# Designing a minibinder against a DUF5677 protein

The target is a DUF5677 domain-containing protein from the Bacillus cereus group.

Target sequence: MNNKLPTYTEIFEATQRRLKALKTTCLRHKEIDEVDILMFYLVGNINLRINTIFHLLENDITDGVLPLQRTLFELQIAFDAFTSAEDEDKKKYIKFFHKNTTSKLLIS

Starting binder: MSKRAISEARERAKKIREYVEARKSKGMSIIEREAIKHLASTLKAALKILAEQSDEDEEEVEEIFEEADDIVDLLEE

This is the structural model for those sequences.
Amino acid sequence: MNNKLPTYTEIFEATQRRLKALKTTCLRHKEIDEVDILMFYLVGNINLRINTIFHLLENDITDGVLPLQRTLFELQIAFDAFTSAEDEDKKKYIKFFHKNTTSKLLIS
Amino acid sequence: MSKRAISEARERAKKIREYVEARKSKGMSIIEREAIKHLASTLKAALKILAEQSDEDEEEVEEIFEEADDIVDLLEE
């Protein structure tokens, strides 16, 4: 039976293609500013959660998926807040981010 | 339970689309465009997990998926 919605596997594979395209784009550009780096960092953290969720679901392990999904939504909310900010506020947000989260986010 | 998460996903997709429409004419960087296309895809991934818990929300999930795809189309021109 064909569903109108793609399967989780199809969405996962499309997400990986988008991540590869982003990486390729970053390698092709000579100048990458702090906004671009923060976006790439947030995308990378989102991808880690999606990878973990995919592997859990492939192995029929549903324990732990809900906490990971909650973390994924929180990262997306942060991304939405950053992208929605005015350019002046983006600079302030980047400064705040550097002070408070850069090393902590990489460890988790 | 899942109705709150689906409502959040719908609002997020709407806000991303509004942002793209407002910023596209000002010149979004190619890195920003690619990052937002990835974000739209990850929104679908998160929503798909929740949708598998209830068939009753399938039509609403389809609408959000279509909006996510529209966001990508806007960014690809």
């Amino acid at each position: 039976m064909n569903n109108k919605l793609p399967t989780y596997t199809e969405i996962f594979e499309a997400t990986q293609r988008r991540l590869k395209a982003l990486k390729t784009t970053c390698l092709r550009h000579k100048e990458i500013d702090e906004v671009d780096i923060l976006m790439f960092y947030l995308v990378g953290n989102i991808n880690l959660r999606i990878n973990t969720i995919f592997h859990l679901l492939e192995n029929d392990i549903t324990d732990g998926v809900l906490p990971l999904q909650r973390t994924l939504f929180e990262l997306q909310i942060a991304f939405d807040a950053f992208t929605s900010a005015e350019d002046e506020d983006k600079k302030k947000y980047i400064k705040f981010f550097h002070k408070n989260t850069t090393s902590k986010l990489l460890i988790s | 339970m899942s109705k709150r998460a689906i409502s959040e996903a719908r609002e997020r997709a709407k806000k991303i689309r509004e942002y793209v429409e407002a910023r596209k004419s000002k010149g979004m960087s190619i890195i920003e465009r690619e990052a937002i296309k990835h974000l739209a895809s990850t929104l679908k991934a998160a929503l798909k997990i929740l949708a598998e818990q209830s068939d009753e929300d399938e039509e609403e999930v389809e609408e959000i998926f279509e909006e996510a795809d529209d966001i990508v189309d806007l960014l690809e021109e």

All structures here are computer models, and the effects on binding are predicted from them rather than measured.

## 1. H38F

The H38F variant is thought to bind the target better than the starting design. In binder helix 2, H38 lies against target T15, R18, L19 and V43. Phenylalanine keeps these contacts and also reaches target I46 and N47. A larger, nonpolar ring probably suits this mostly hydrophobic pocket better than a polar imidazole. This variant becomes the template for further mutations.

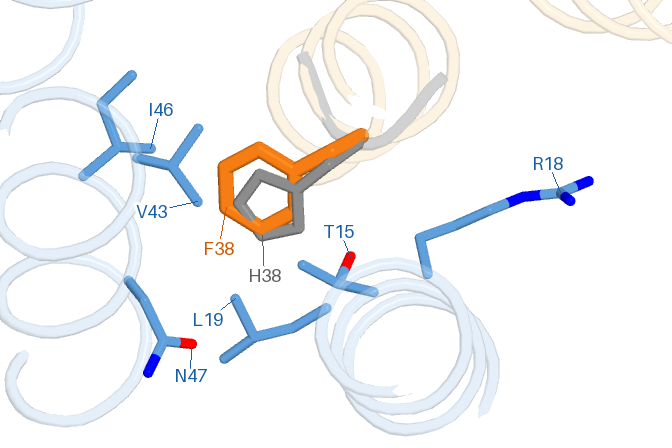
H38F beside target T15, R18, L19, V43, I46 and N47, with the old side chain gray, the new one orange and target residues blue. Only one of the repeated predictions is pictured each time, with dashes for its possible hydrogen bonds; the text goes by what most predictions agree on, which may be fewer bonds.

## 2. I31L

Predicted affinity for I31L shows no real departure from the template. Near the start of helix 2, isoleucine meets target C26, H29 and D36, and leucine adds T25 and F40. The two isomers appear to serve equally well despite the extra contacts, and I31 stays.

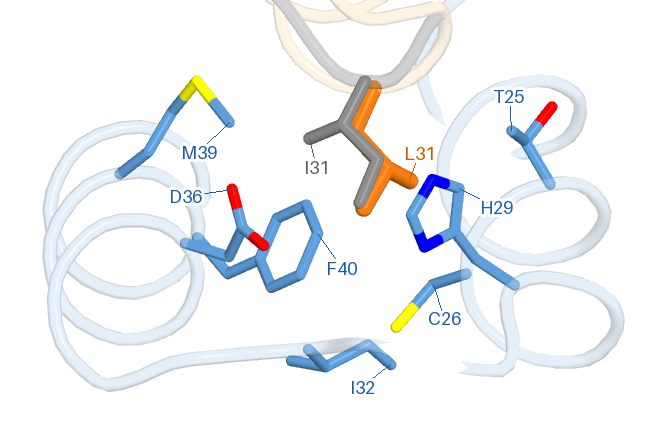
I31L among target T25, C26, H29, D36 and F40.

## 3. A35S

The A35S mutant should bind less tightly than the template. The helix 2 alanine rests against target F79, whereas serine contacts M39 instead. Both neighbors are hydrophobic, so the hydroxyl may be shielded from water without finding a partner. Binder E58 also loses its hydrogen bond to target N2. A35 is retained.

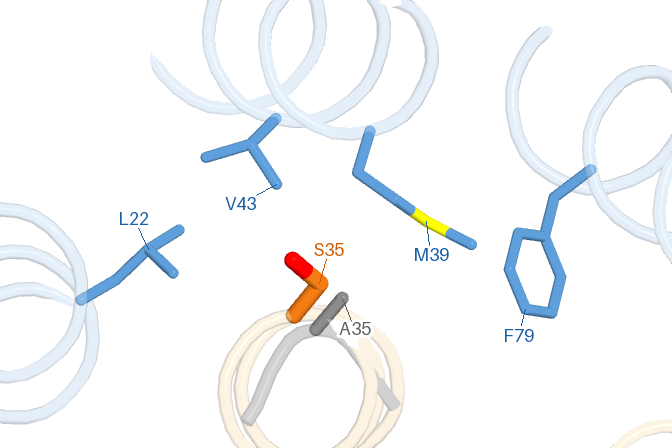
A35S near target L22, M39, V43 and F79.

## 4. E58S

If tested, E58S should come out level with the template. In helix 3, E58 forms a hydrogen bond with target N2, while serine makes no lasting contact. A bond so close to the target's terminus is probably worth little. The template is unchanged.

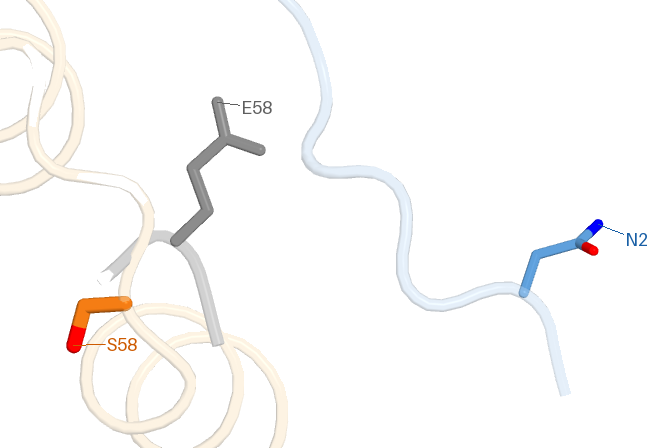
E58S near target N2.

## 5. R12H + A46N

With R12H + A46N applied, binding is predicted to be enhanced. In helix 1, R12 contacts target Q76 and I77 and forms a salt bridge with D80. Histidine lies against Q76, F79 and D80, replacing the salt bridge with a hydrogen bond. In helix 2, A46 touches target F73, whereas asparagine meets L72 and hydrogen-bonds to Q69.

Both new side chains find polar partners, which may outweigh the lost bond between binder T42 and target Q76. Neither mutation can be credited alone, and both enter the template.

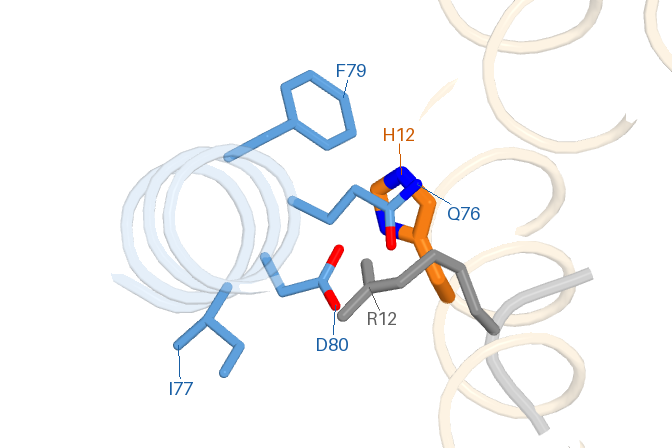
R12H beside target Q76, I77, F79 and D80.

## 6. H12K + I49W

For H12K + I49W, the modelled interface binds less well. Lysine loses histidine's hydrogen bond to target D80 and its contact with F79, bonding to the Q76 backbone instead. In helix 2, tryptophan keeps target L57 and Q69 but trades Y8 and I53 for T62 and V65. The indole may be too bulky for isoleucine's niche, although either mutation could be responsible. Both are discarded.

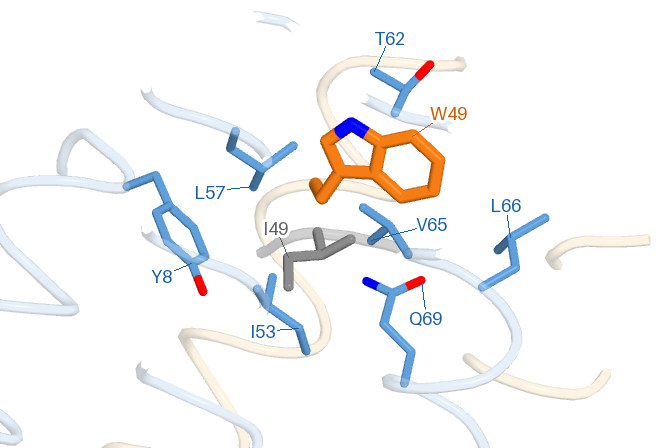
I49W among target Y8, I53, L57, T62, V65 and Q69.

## 7. F38A

The F38A variant is thought to be less able to bind than the template. Alanine retains only target R18, giving up T15, L19, V43, I46 and N47. Together with H38F, this suggests that the pocket rewards a large nonpolar side chain that fills it. F38 stays.

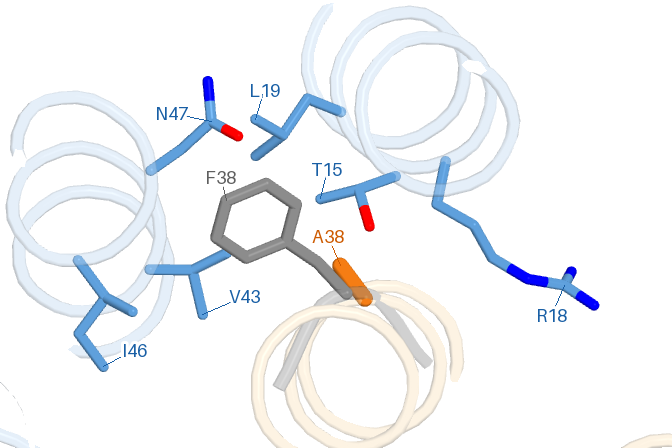
F38A facing target T15, R18, L19, V43, I46 and N47.

## 8. T42Y

Predicted affinity for T42Y declines from that of the template. Midway along helix 2, threonine sits against target I46 and I50. Tyrosine keeps both, reaches L72 and hydrogen-bonds to Q76. However, binder N46 loses target L72, and binder I49 loses target Q69. The ring may gain its contacts by crowding its neighbors, and T42 is kept.

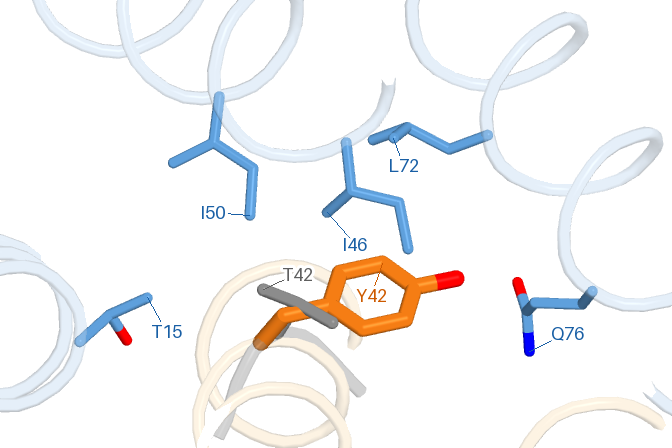
T42Y beside target I46, I50, L72 and Q76.

## 9. E32D

The E32D mutant should bind more tightly than the template. Early in helix 2, glutamate lies against target V35 and M39. The shorter aspartate leaves them and only grazes target T83 and K90, while binder A35 regains target F79. Moving a negative charge away from hydrophobic residues and toward a lysine plausibly explains the gain. D32 is carried forward.

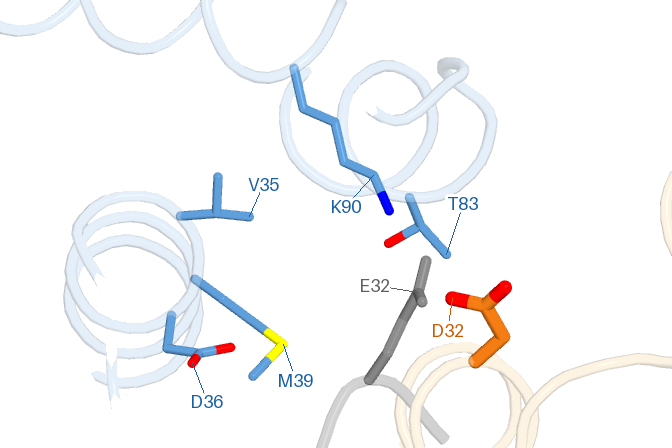
E32D near target V35, M39, T83 and K90.

## 10. E52D

In a test, E52D would be expected to match the template. Both acids contact target Y8 from the end of helix 2, and aspartate adds a hydrogen bond to it. That bond may merely replace one with water, bringing no net benefit. E52 remains.

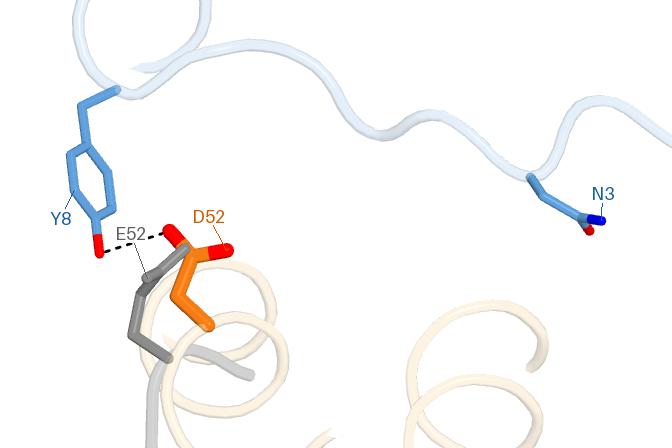
E52D near target N3 and Y8.

## 11. Y19N

With Y19N applied, binding is presumably stronger, according to the model. The helix 1 tyrosine leans on target S84, which asparagine only brushes. Meanwhile, binder R23 gains a hydrogen bond to the target T83 backbone, and binder N46 gains contact with target Q69. Removing the ring may let neighboring residues settle more favorably. N19 joins the template.

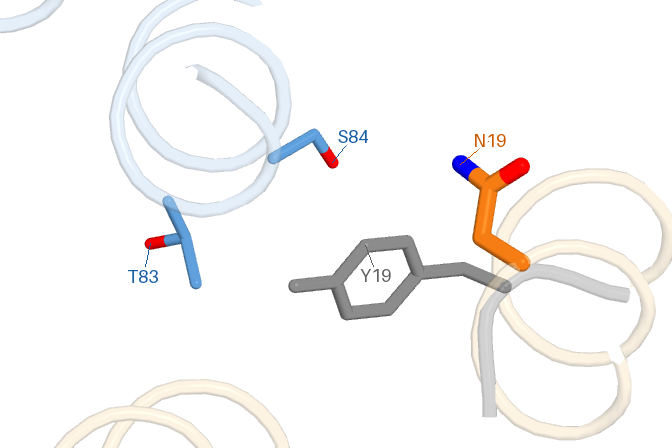
Y19N near target T83 and S84.

## 12. A5Q

For A5Q, the modelled interface binds no differently. Early in helix 1, alanine is only marginally in contact with target Q69, and glutamine remains marginal to L66 and Q69. Binder Q53 gains a hydrogen bond to target Q69 as binder N46 loses one, and the salt bridge from binder E8 to target R70 disappears. These shifts seem to cancel, and A5 stays.

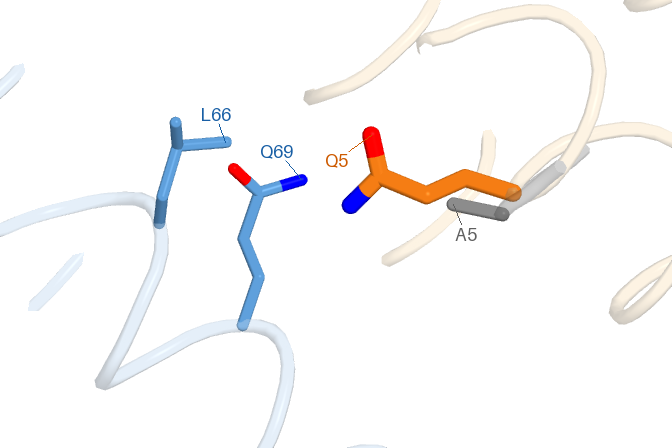
A5Q near target L66 and Q69.

## 13. I16Y

The I16Y variant is thought to bind far more weakly than the template. In helix 1, isoleucine scarcely reaches target D80, whereas tyrosine presses against it. Binder I36 loses target T83, and binder K48 loses target L5. The ring might crowd the acid or disturb the binder's own helix packing, but the contacts do not explain so large a drop. I16 is retained.

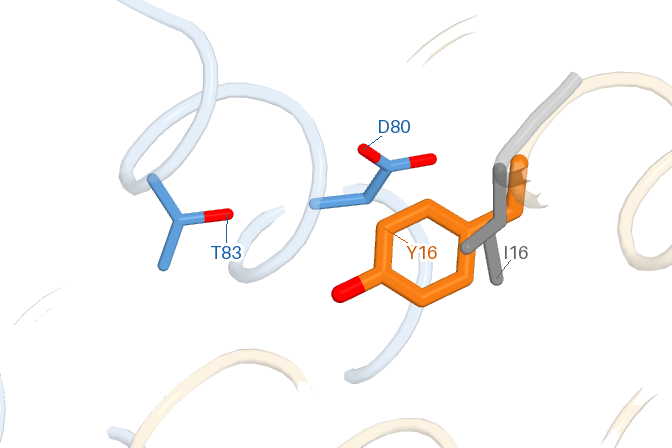
I16Y near target D80 and T83.

## 14. L43I

Predicted affinity for L43I improves on the template. Both side chains have only slight contact with target Q76 from helix 2. Elsewhere, binder V61 gains target L5, while binder N46 and Q53 lose contacts with target Q69 and L66, respectively. These changes offer no clear explanation, so the benefit may be indirect. I43 is adopted.

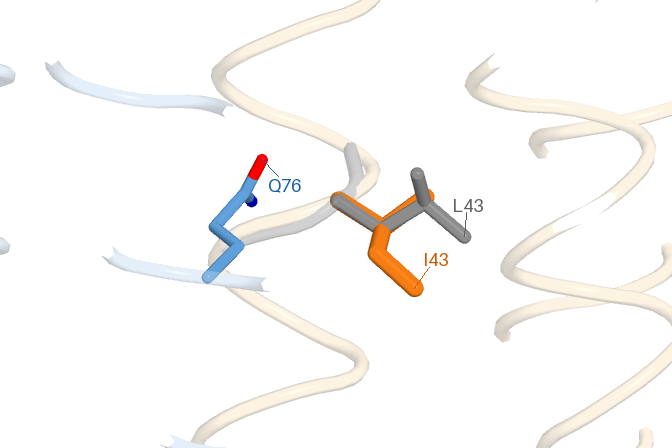
L43I near target Q76.

## 15. E34D

The E34D mutant should bind about as tightly as the template. In helix 2, glutamate lies along target L22 and T25. Aspartate keeps L22 and hydrogen-bonds to T25, apparently an even exchange of packing for a polar interaction. E34 stays.

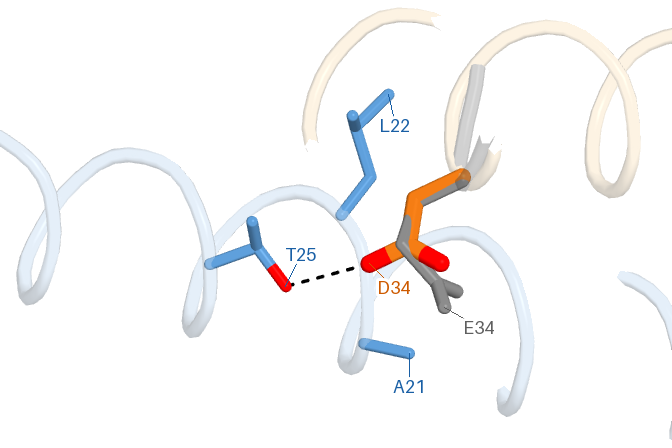
E34D beside target A21, L22 and T25.

## 16. E52F + E58D

If tested, E52F + E58D should finish level with the template. Phenylalanine leaves target Y8 for L57, T62, V65 and L66, while position 58 stays only loosely associated with the target's N-terminus. The new hydrophobic contacts bring no evident gain, though opposing effects of the two mutations cannot be excluded. Neither is kept.

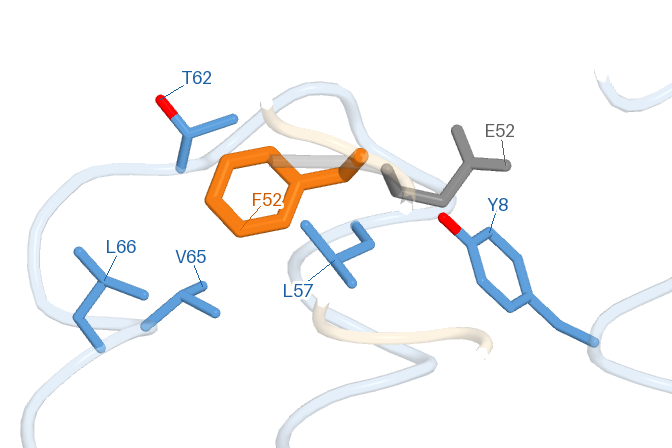
E52F among target Y8, L57, T62, V65 and L66.

## The resulting design

The best design carries R12H + Y19N + E32D + H38F + L43I + A46N. It is predicted to bind far better than the starting design, and its interface is modelled with confidence.

Final binder: MSKRAISEAREHAKKIRENVEARKSKGMSIIDREAIKFLASTIKANLKILAEQSDEDEEEVEEIFEEADDIVDLLEE

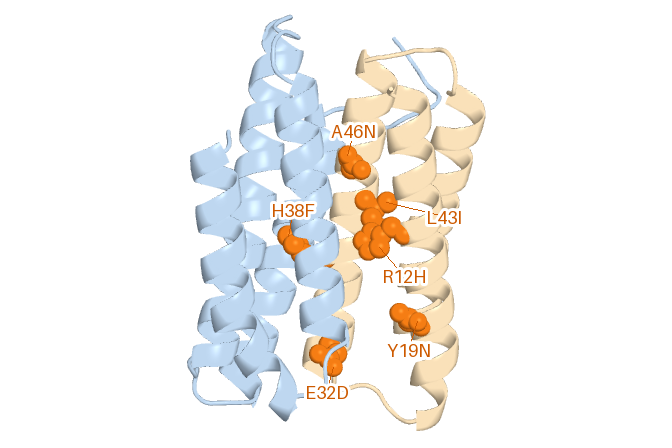
The final complex, with the target pale blue, the binder pale orange and side chains that differ from the start shown as orange spheres.

## What this target wants from a binder

The predictions favor an interface carried by binder helix 2, with a large nonpolar ring at position 38 filling the pocket around target L19, V43 and I46. Nearby, they favor compact side chains: A35 against target L22 and F79, and T42 against I46 and I50. Binder L39 and I49 extend the hydrophobic surface, and V61 and F65 in helix 3 cover target L5.

Polar residues appear to work best with a matching partner. In the final model, binder H12 and N46, adopted together, hydrogen-bond to target D80 and Q69. Salt bridges link binder D32, E8 and E76 to target K90, R70 and R18, respectively. Asparagine is preferred to tyrosine at binder position 19, and isoleucine to leucine at 43, probably for indirect reasons.

The predictions disfavor emptying the pocket with alanine at 38, serine at 35, and tyrosine at 42 or especially 16. Lysine at 12 combined with tryptophan at 49 is also disfavored. Binder positions 5, 31, 34, 52 and 58 tolerate the substitutions tried without predicted benefit, so added contacts alone are a poor guide to improvement.